Scientist: The target is an FeS cluster biogenesis domain-containing protein from Thermoactinomyces, and the sequence shown may be only one domain of it. Target sequence: MEISDLAAGKLHWLLYQEQQSENHPLGVKIVSLTSGCNSPVYALEITETDPACEQENIKGIPFMWQAGEKEWIQGLKIDYDPVRRKFSLTHQHPPRMPDCPIA

Scientist: The binder is an antibody Fv, with residues numbered sequentially along each chain, H: for heavy and L: for light. Starting design: VH: EVQLVESGGGLVQPGGSLRLSCVASGFFSEYLVMNWVRQAPGKGLEWLSYINSDGSSIYYADSVKGRFTISRDNAKNSMYLQMNSLRAEDTAVYYCVRSVDHKRLLVKFRRYISWGQGTLVTVSS VL: DIVMTQSPLSLPVTPGEPASISCRSSQSLERFDLTLLDWYLQKPGQSPQLLIYLADDRESGVPDRFSGSGSGTDFTLKISRVEAEDVGVYYCMQSRGLMTFGQGTRLEIK

Scientist: How does it sit?

Colleague: Keep in mind that the structures and the outcomes here are all computed, not measured; whether any design really binds is unknown. In the model, CDR-H3 does most of the work. H:Leu105, H:Val107 and H:Lys108 pair backbone to backbone with target strand residues Ile46 and Leu44. H:Val107 also fills a greasy patch of target Leu14, Leu44, Ile46 and Phe87. H:Arg104 forms a salt bridge with target Glu45, and H:Tyr31 in CDR-H1 rests against target Val31, Leu33 and Glu45. On the light chain, L:Asp33 pairs with target Lys10, while L:Asp56 and L:Asp57 pair with target Arg84 and Lys86.

Scientist: Trial 1 is H:R104F, in CDR-H3. What does an aromatic ring do there?

Colleague: It comes out behind in the prediction, so the starting design remains the best design so far. Arg104 has its salt bridge with target Glu45; Phe104 has no placement the model trusts. Probably the loss of positive charge beside an acidic residue matters.

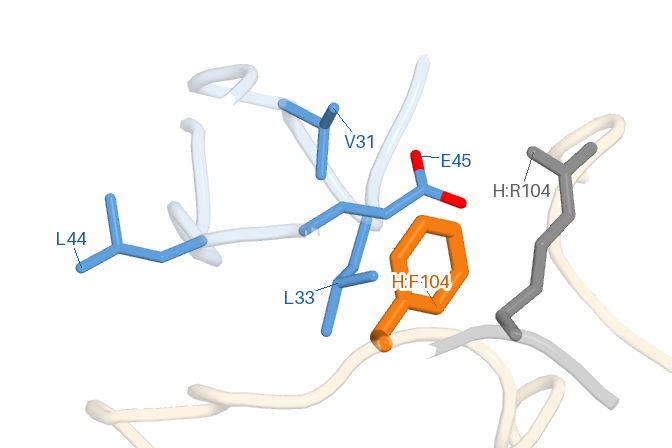
H:R104F, with the variant laid onto the earlier design's pose, near target Val31, Leu33, Leu44 and Glu45; the old side chain is gray, the new one orange and the target blue. Here and below, any dashes link polar atoms that lie close in one sampled model; the text goes by what most predictions agree on, which may be fewer bonds.

Scientist: Trial 2 moves to CDR-H1 with H:Y31R. Could arginine also use Glu45?

Colleague: The mutation is predicted to diminish binding, and it is dropped. Tyr31 touches target Val31, Leu33 and Glu45 and hydrogen-bonds to Glu45. Arg31 can't be placed reliably. A positive charge seemingly doesn't replace the ring among these partly greasy neighbors.

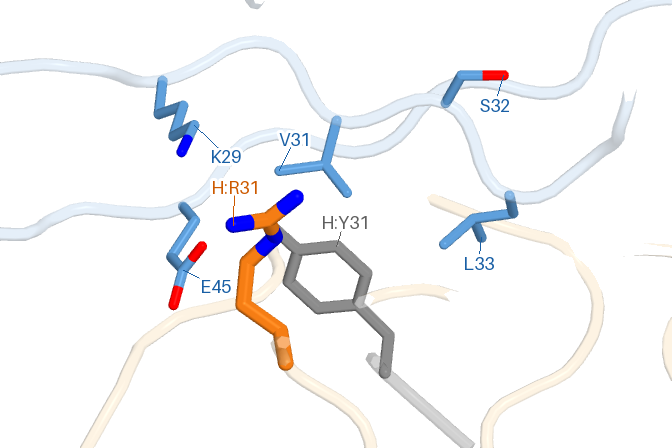
H:Y31R near target Lys29, Val31, Ser32, Leu33 and Glu45.

Scientist: Trial 3 keeps an aromatic at that position: H:Y31W.

Colleague: Predicted binding is weaker here too, and the best design so far is unchanged. The model finds no dependable position for Trp31, so Tyr31's contacts can't be counted on. Tryptophan's larger size may be the problem.

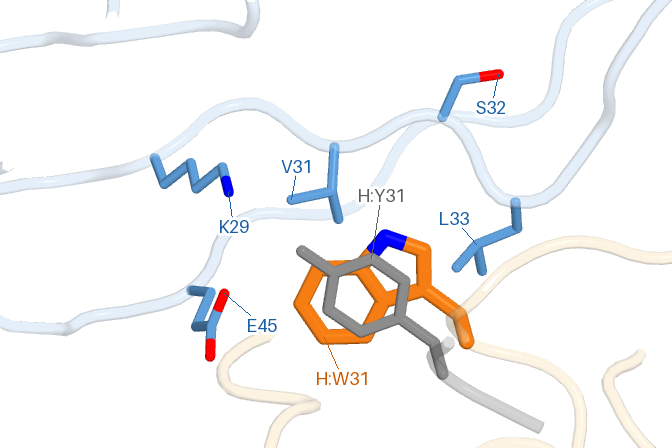
H:Y31W near target Lys29, Val31, Ser32, Leu33 and Glu45.

Scientist: Trial 4 pairs two mutations, H:Y31R/L:D57Q. The second is in CDR-L2.

Colleague: The pair is predicted to bind much more weakly and isn't kept. Neither new side chain is placed with confidence. Arg31 is already unfavorable alone, though less severely. Gln57 may add to the harm, since it is neutral where Asp57 forms salt bridges with target Arg84 and Lys86, but it is never tried by itself here.

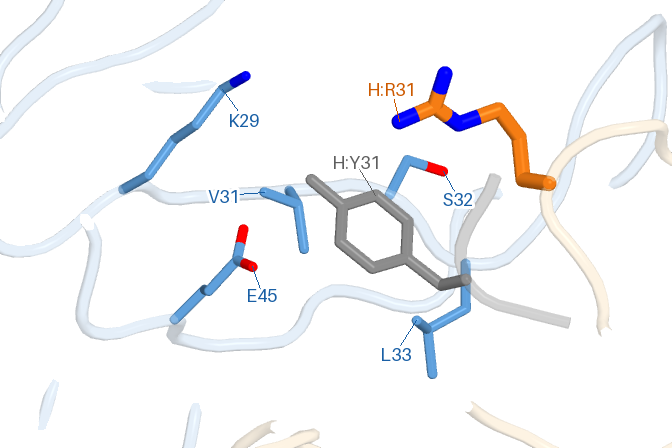
H:Y31R from this pair, laid onto the earlier design's pose, near target Lys29, Val31, Ser32, Leu33 and Glu45.

Scientist: Trial 5 is another pair, H:F28L/L:F32N, in CDR-H1 and CDR-L1.

Colleague: It is predicted to destabilize the complex, so both mutations are set aside. H:Phe28 only grazes target Ser35, whereas L:Phe32 lies against target Leu14 and Ile46. Neither replacement has a trustworthy placement. Polar asparagine looks a poor match for that greasy pair, but the two mutations can't be separated.

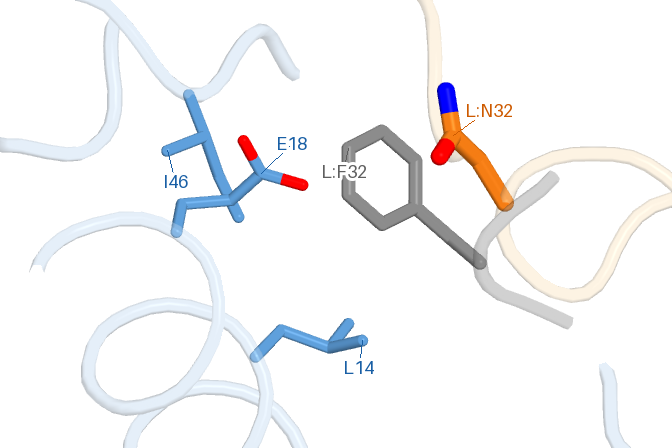
L:F32N near target Leu14, Glu18 and Ile46.

Scientist: Trial 6 is H:V107I, in the middle of CDR-H3.

Colleague: The complex is predicted to be more stable, and Ile107 is carried forward. The backbone hydrogen bond with target Leu44 and the contact with Phe87 remain. Contacts with Leu14 and Ile46 drop out in this model, while neighboring H:Phe109 gains Ala43, Leu44 and Phe87. A slightly larger greasy side chain plausibly suits this patch.

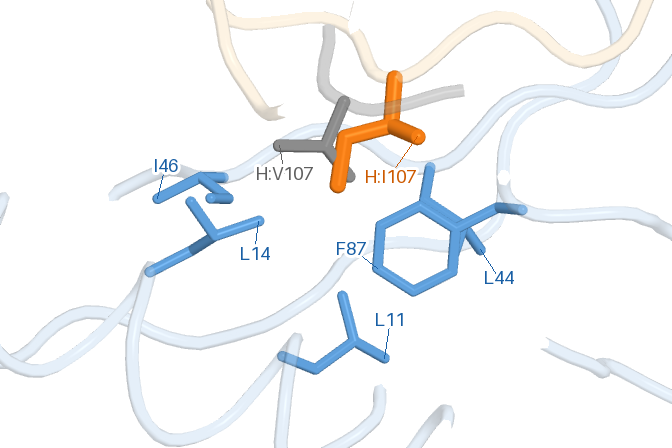
H:V107I near target Leu11, Leu14, Leu44, Ile46 and Phe87.

Scientist: Trial 7, on that new background, is H:R110Y, further along the loop.

Colleague: Tyr110 comes out behind in the prediction, and Arg110 stays. Both side chains touch target Val41, so the change shows up around them: H:Phe27 gains Thr34, but H:Leu32 loses Leu33, H:Phe109 loses Leu44, and H:Tyr112 loses its hydrogen bond to the backbone of Tyr42. Those losses may outweigh the gain.

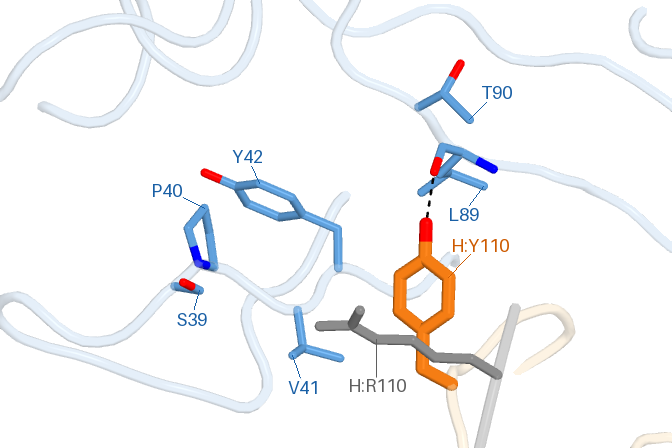
H:R110Y near target Ser39, Pro40, Val41, Tyr42, Leu89 and Thr90.

Scientist: Trial 8 reverses a charge in CDR-L2: L:D56R.

Colleague: Predicted binding is weaker, and Asp56 is retained. It has salt bridges with target Arg84 and Lys86; Arg56 instead sits near Arg85, like charge facing like. The whole pose shifts, and heavy-chain contacts with target Leu33, Ala43 and Leu44 disappear. Repulsion from this basic stretch is the likely reason.

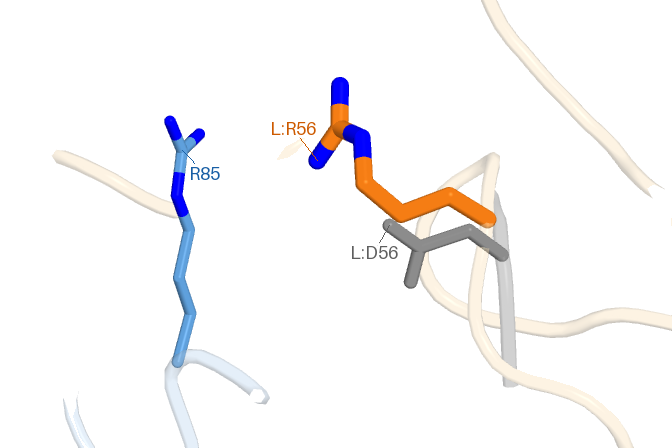
L:D56R near target Arg85, with the old binder laid onto the new pose.

Scientist: Trial 9 is H:R98S, at the start of CDR-H3.

Colleague: That mutation is predicted to diminish binding by a large margin, so it goes no further. Arg98 makes only slight contact with target Thr34, and Ser98 isn't placed reliably. So small a contact doesn't explain so large a drop.

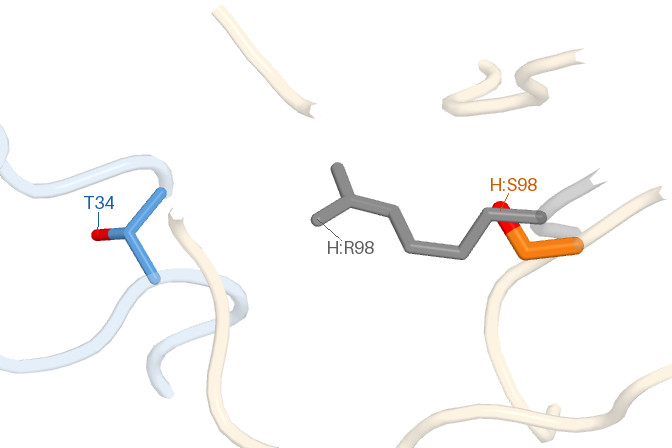
H:R98S near target Thr34.

Scientist: Trial 10 is H:S29L, which puts a greasy side chain in CDR-H1.

Colleague: It is predicted to destabilize the complex badly, and Ser29 stays. In the best design so far, Ser29 lightly meets target Ser32 and Leu33; the model can't settle where Leu29 goes. Perhaps a bulkier, nonpolar side chain fits poorly there, though the contacts don't show why the effect is so large.

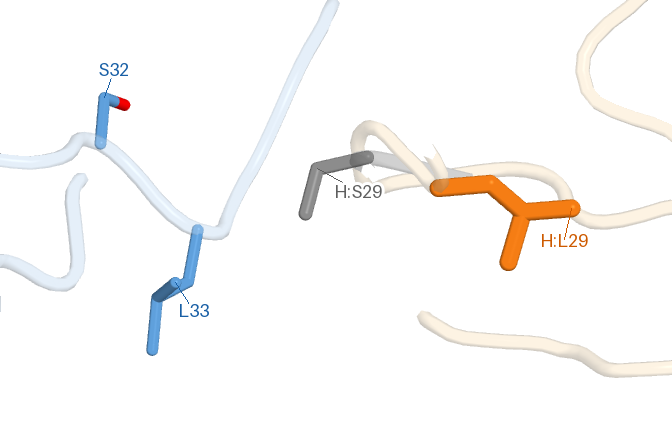
H:S29L near target Ser32 and Leu33.

Scientist: Trial 11 is H:V100I, a small enlargement in CDR-H3.

Colleague: The variant is predicted to bind more weakly, so Val100 remains. Its light touch on target Leu33 isn't kept by Ile100. Elsewhere H:Ile107 gains Ile46 and L:Asp33 gains Arg85, but H:Leu32 loses Leu33, and hydrogen bonds from H:Tyr112 to the backbone of Tyr42 and from the backbone of L:Leu54 to Lys86 vanish. The contacts are mixed and don't settle the cause.

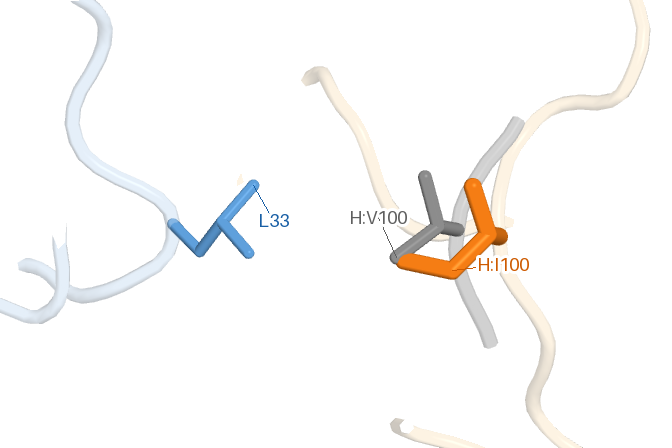
H:V100I near target Leu33.

Scientist: Trial 12 returns to CDR-H1 with H:Y31P.

Colleague: Proline comes out far behind in the prediction and is rejected. Tyr31's contacts with target Val31, Leu33 and Glu45 have no reliable substitute, as Pro31 isn't confidently placed. It has neither an aromatic ring nor a polar group to offer.

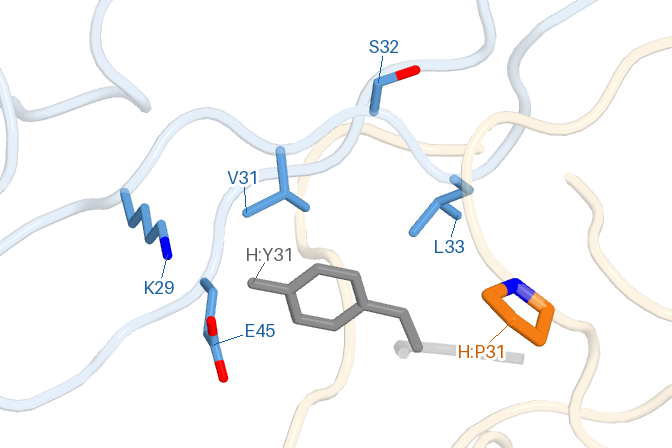
H:Y31P, with the variant laid onto the earlier design's pose, near target Lys29, Val31, Ser32, Leu33 and Glu45.

Scientist: Trial 13 is H:L105R, swapping a greasy side chain for a charged one.

Colleague: Predicted binding is stronger, and Arg105 joins Ile107 in the best design so far. Leu105 lies against target Glu18 and Ile46. Arg105 still touches Ile46 and keeps the backbone pairing with it, while adding salt bridges with Glu18 and Glu22. H:Leu32 and H:Phe109 give up some contacts, but opposite charges probably more than compensate.

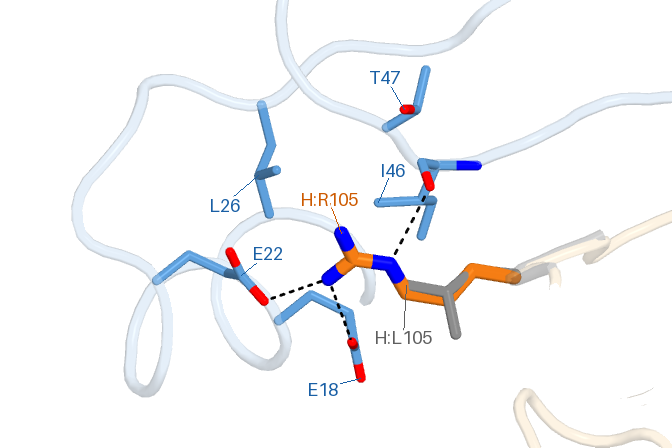
H:L105R near target Glu18, Glu22, Leu26, Ile46 and Thr47.

Scientist: Trial 14 is H:Y31F, which removes only the hydroxyl.

Colleague: Binding is predicted to be about the same, so the mutation isn't adopted. Phe31 still meets target Val31 and Glu45 but loses Leu33 and the hydrogen bond to Glu45; H:Phe109 gains Ala43. A ring of this size seems to be enough, with the hydroxyl adding little.

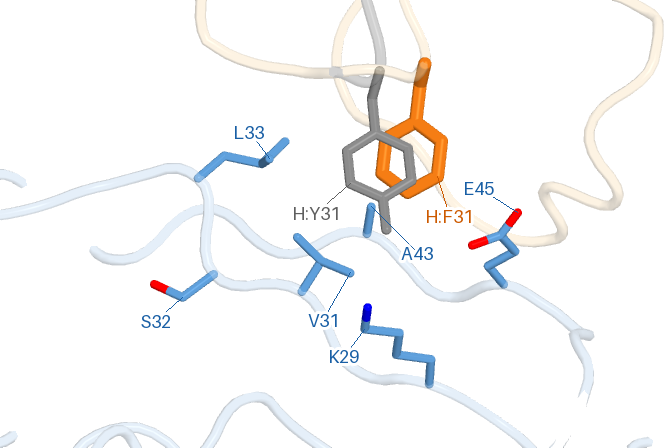
H:Y31F near target Lys29, Val31, Ser32, Leu33, Ala43 and Glu45.

Scientist: Trial 15 is H:R105I, which makes position 105 greasy again.

Colleague: It is predicted to bind far more weakly, and Arg105 stays. Ile105 keeps the backbone pairing with target Ile46 and touches Glu18, but both salt bridges, to Glu18 and Glu22, are gone. That fits the idea that positive charge is what counts here.

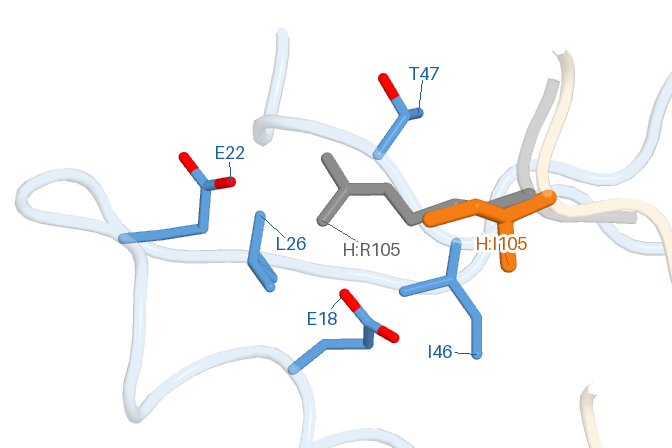
H:R105I near target Glu18, Glu22, Leu26, Ile46 and Thr47.

Scientist: Trial 16 combines H:R110L/L:M99L, in CDR-H3 and CDR-L3.

Colleague: The pair is predicted to boost binding, and both mutations are carried forward. Arg110 just reaches target Val41; Leu110 settles against Leu33 and Ala43, and H:Phe27 gains Leu33. Position L:99 has no steady target contact before or after. Greasy contact by Leu110 may help, but the trial can't divide the credit.

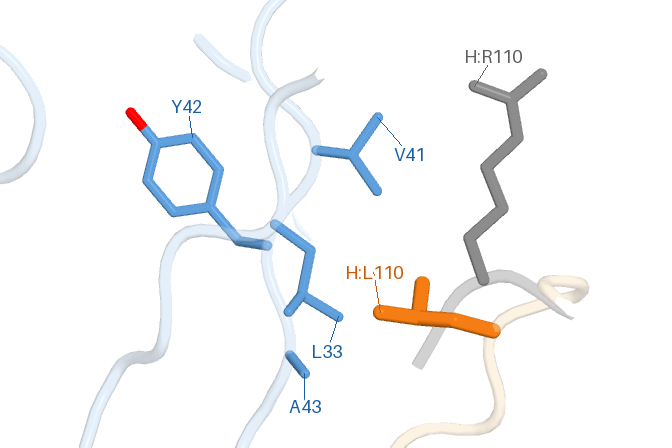
H:R110L near target Leu33, Val41, Tyr42 and Ala43.

Scientist: Trial 17 is L:F32L, in CDR-L1.

Colleague: The prediction shows no real difference, so Phe32 stays. Phe32 touches target Leu14 and Glu18; Leu32 keeps only Glu18. H:Lys108 gains a backbone pairing with Leu44, while H:Leu110 and H:Tyr112 lose some contacts. Either greasy side chain seems acceptable.

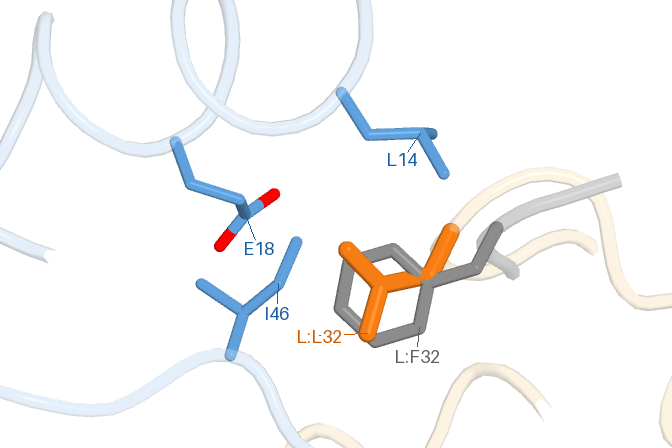
L:F32L near target Leu14, Glu18 and Ile46.

Scientist: So which design is best overall?

Colleague: The one carrying H:L105R, H:V107I, H:R110L and L:M99L, predicted to bind far more tightly than the start. Final design: VH: EVQLVESGGGLVQPGGSLRLSCVASGFFSEYLVMNWVRQAPGKGLEWLSYINSDGSSIYYADSVKGRFTISRDNAKNSMYLQMNSLRAEDTAVYYCVRSVDHKRRLIKFLRYISWGQGTLVTVSS VL: DIVMTQSPLSLPVTPGEPASISCRSSQSLERFDLTLLDWYLQKPGQSPQLLIYLADDRESGVPDRFSGSGSGTDFTLKISRVEAEDVGVYYCMQSRGLLTFGQGTRLEIK

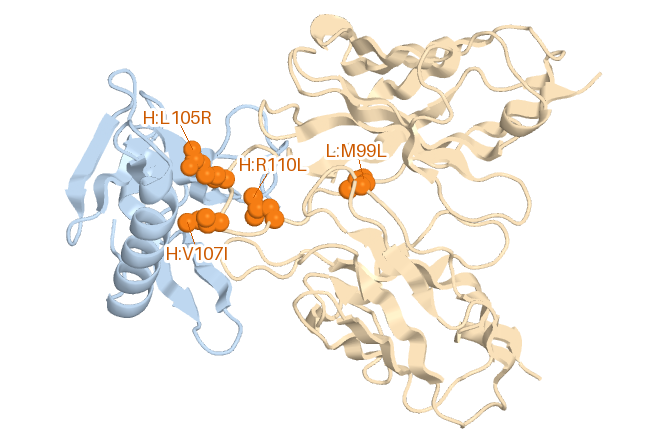
The whole final complex, target pale blue and binder pale orange, with the side chains that differ from the start as orange spheres.

Scientist: What does this target want from a binder?

Colleague: The predictions favor a CDR-H3 that pairs with the strand around target Leu44 and Ile46 and matches its surroundings. Positions H:104 and H:105 want positive charge, facing Glu45 and the Glu18/Glu22 pair; Phe at 104 and Leu or Ile at 105 do worse. H:107 wants a greasy side chain, with Ile ahead of Val. At H:110, Leu looks promising, though it is only tested alongside L:M99L, and Tyr falls behind.

In CDR-H1, H:31 wants Tyr or Phe, and Arg, Trp and Pro are best avoided. The light chain should keep its acids facing target Lys10, Arg84 and Lys86: reversing the charge at L:56 is unfavorable, while the evidence at L:57 comes only from a pair. L:32 accepts Phe or Leu; Asn is doubtful, again from a pair. And H:Ser29, H:Arg98 and H:Val100 are best left alone, even though their modest contacts don't fully explain why.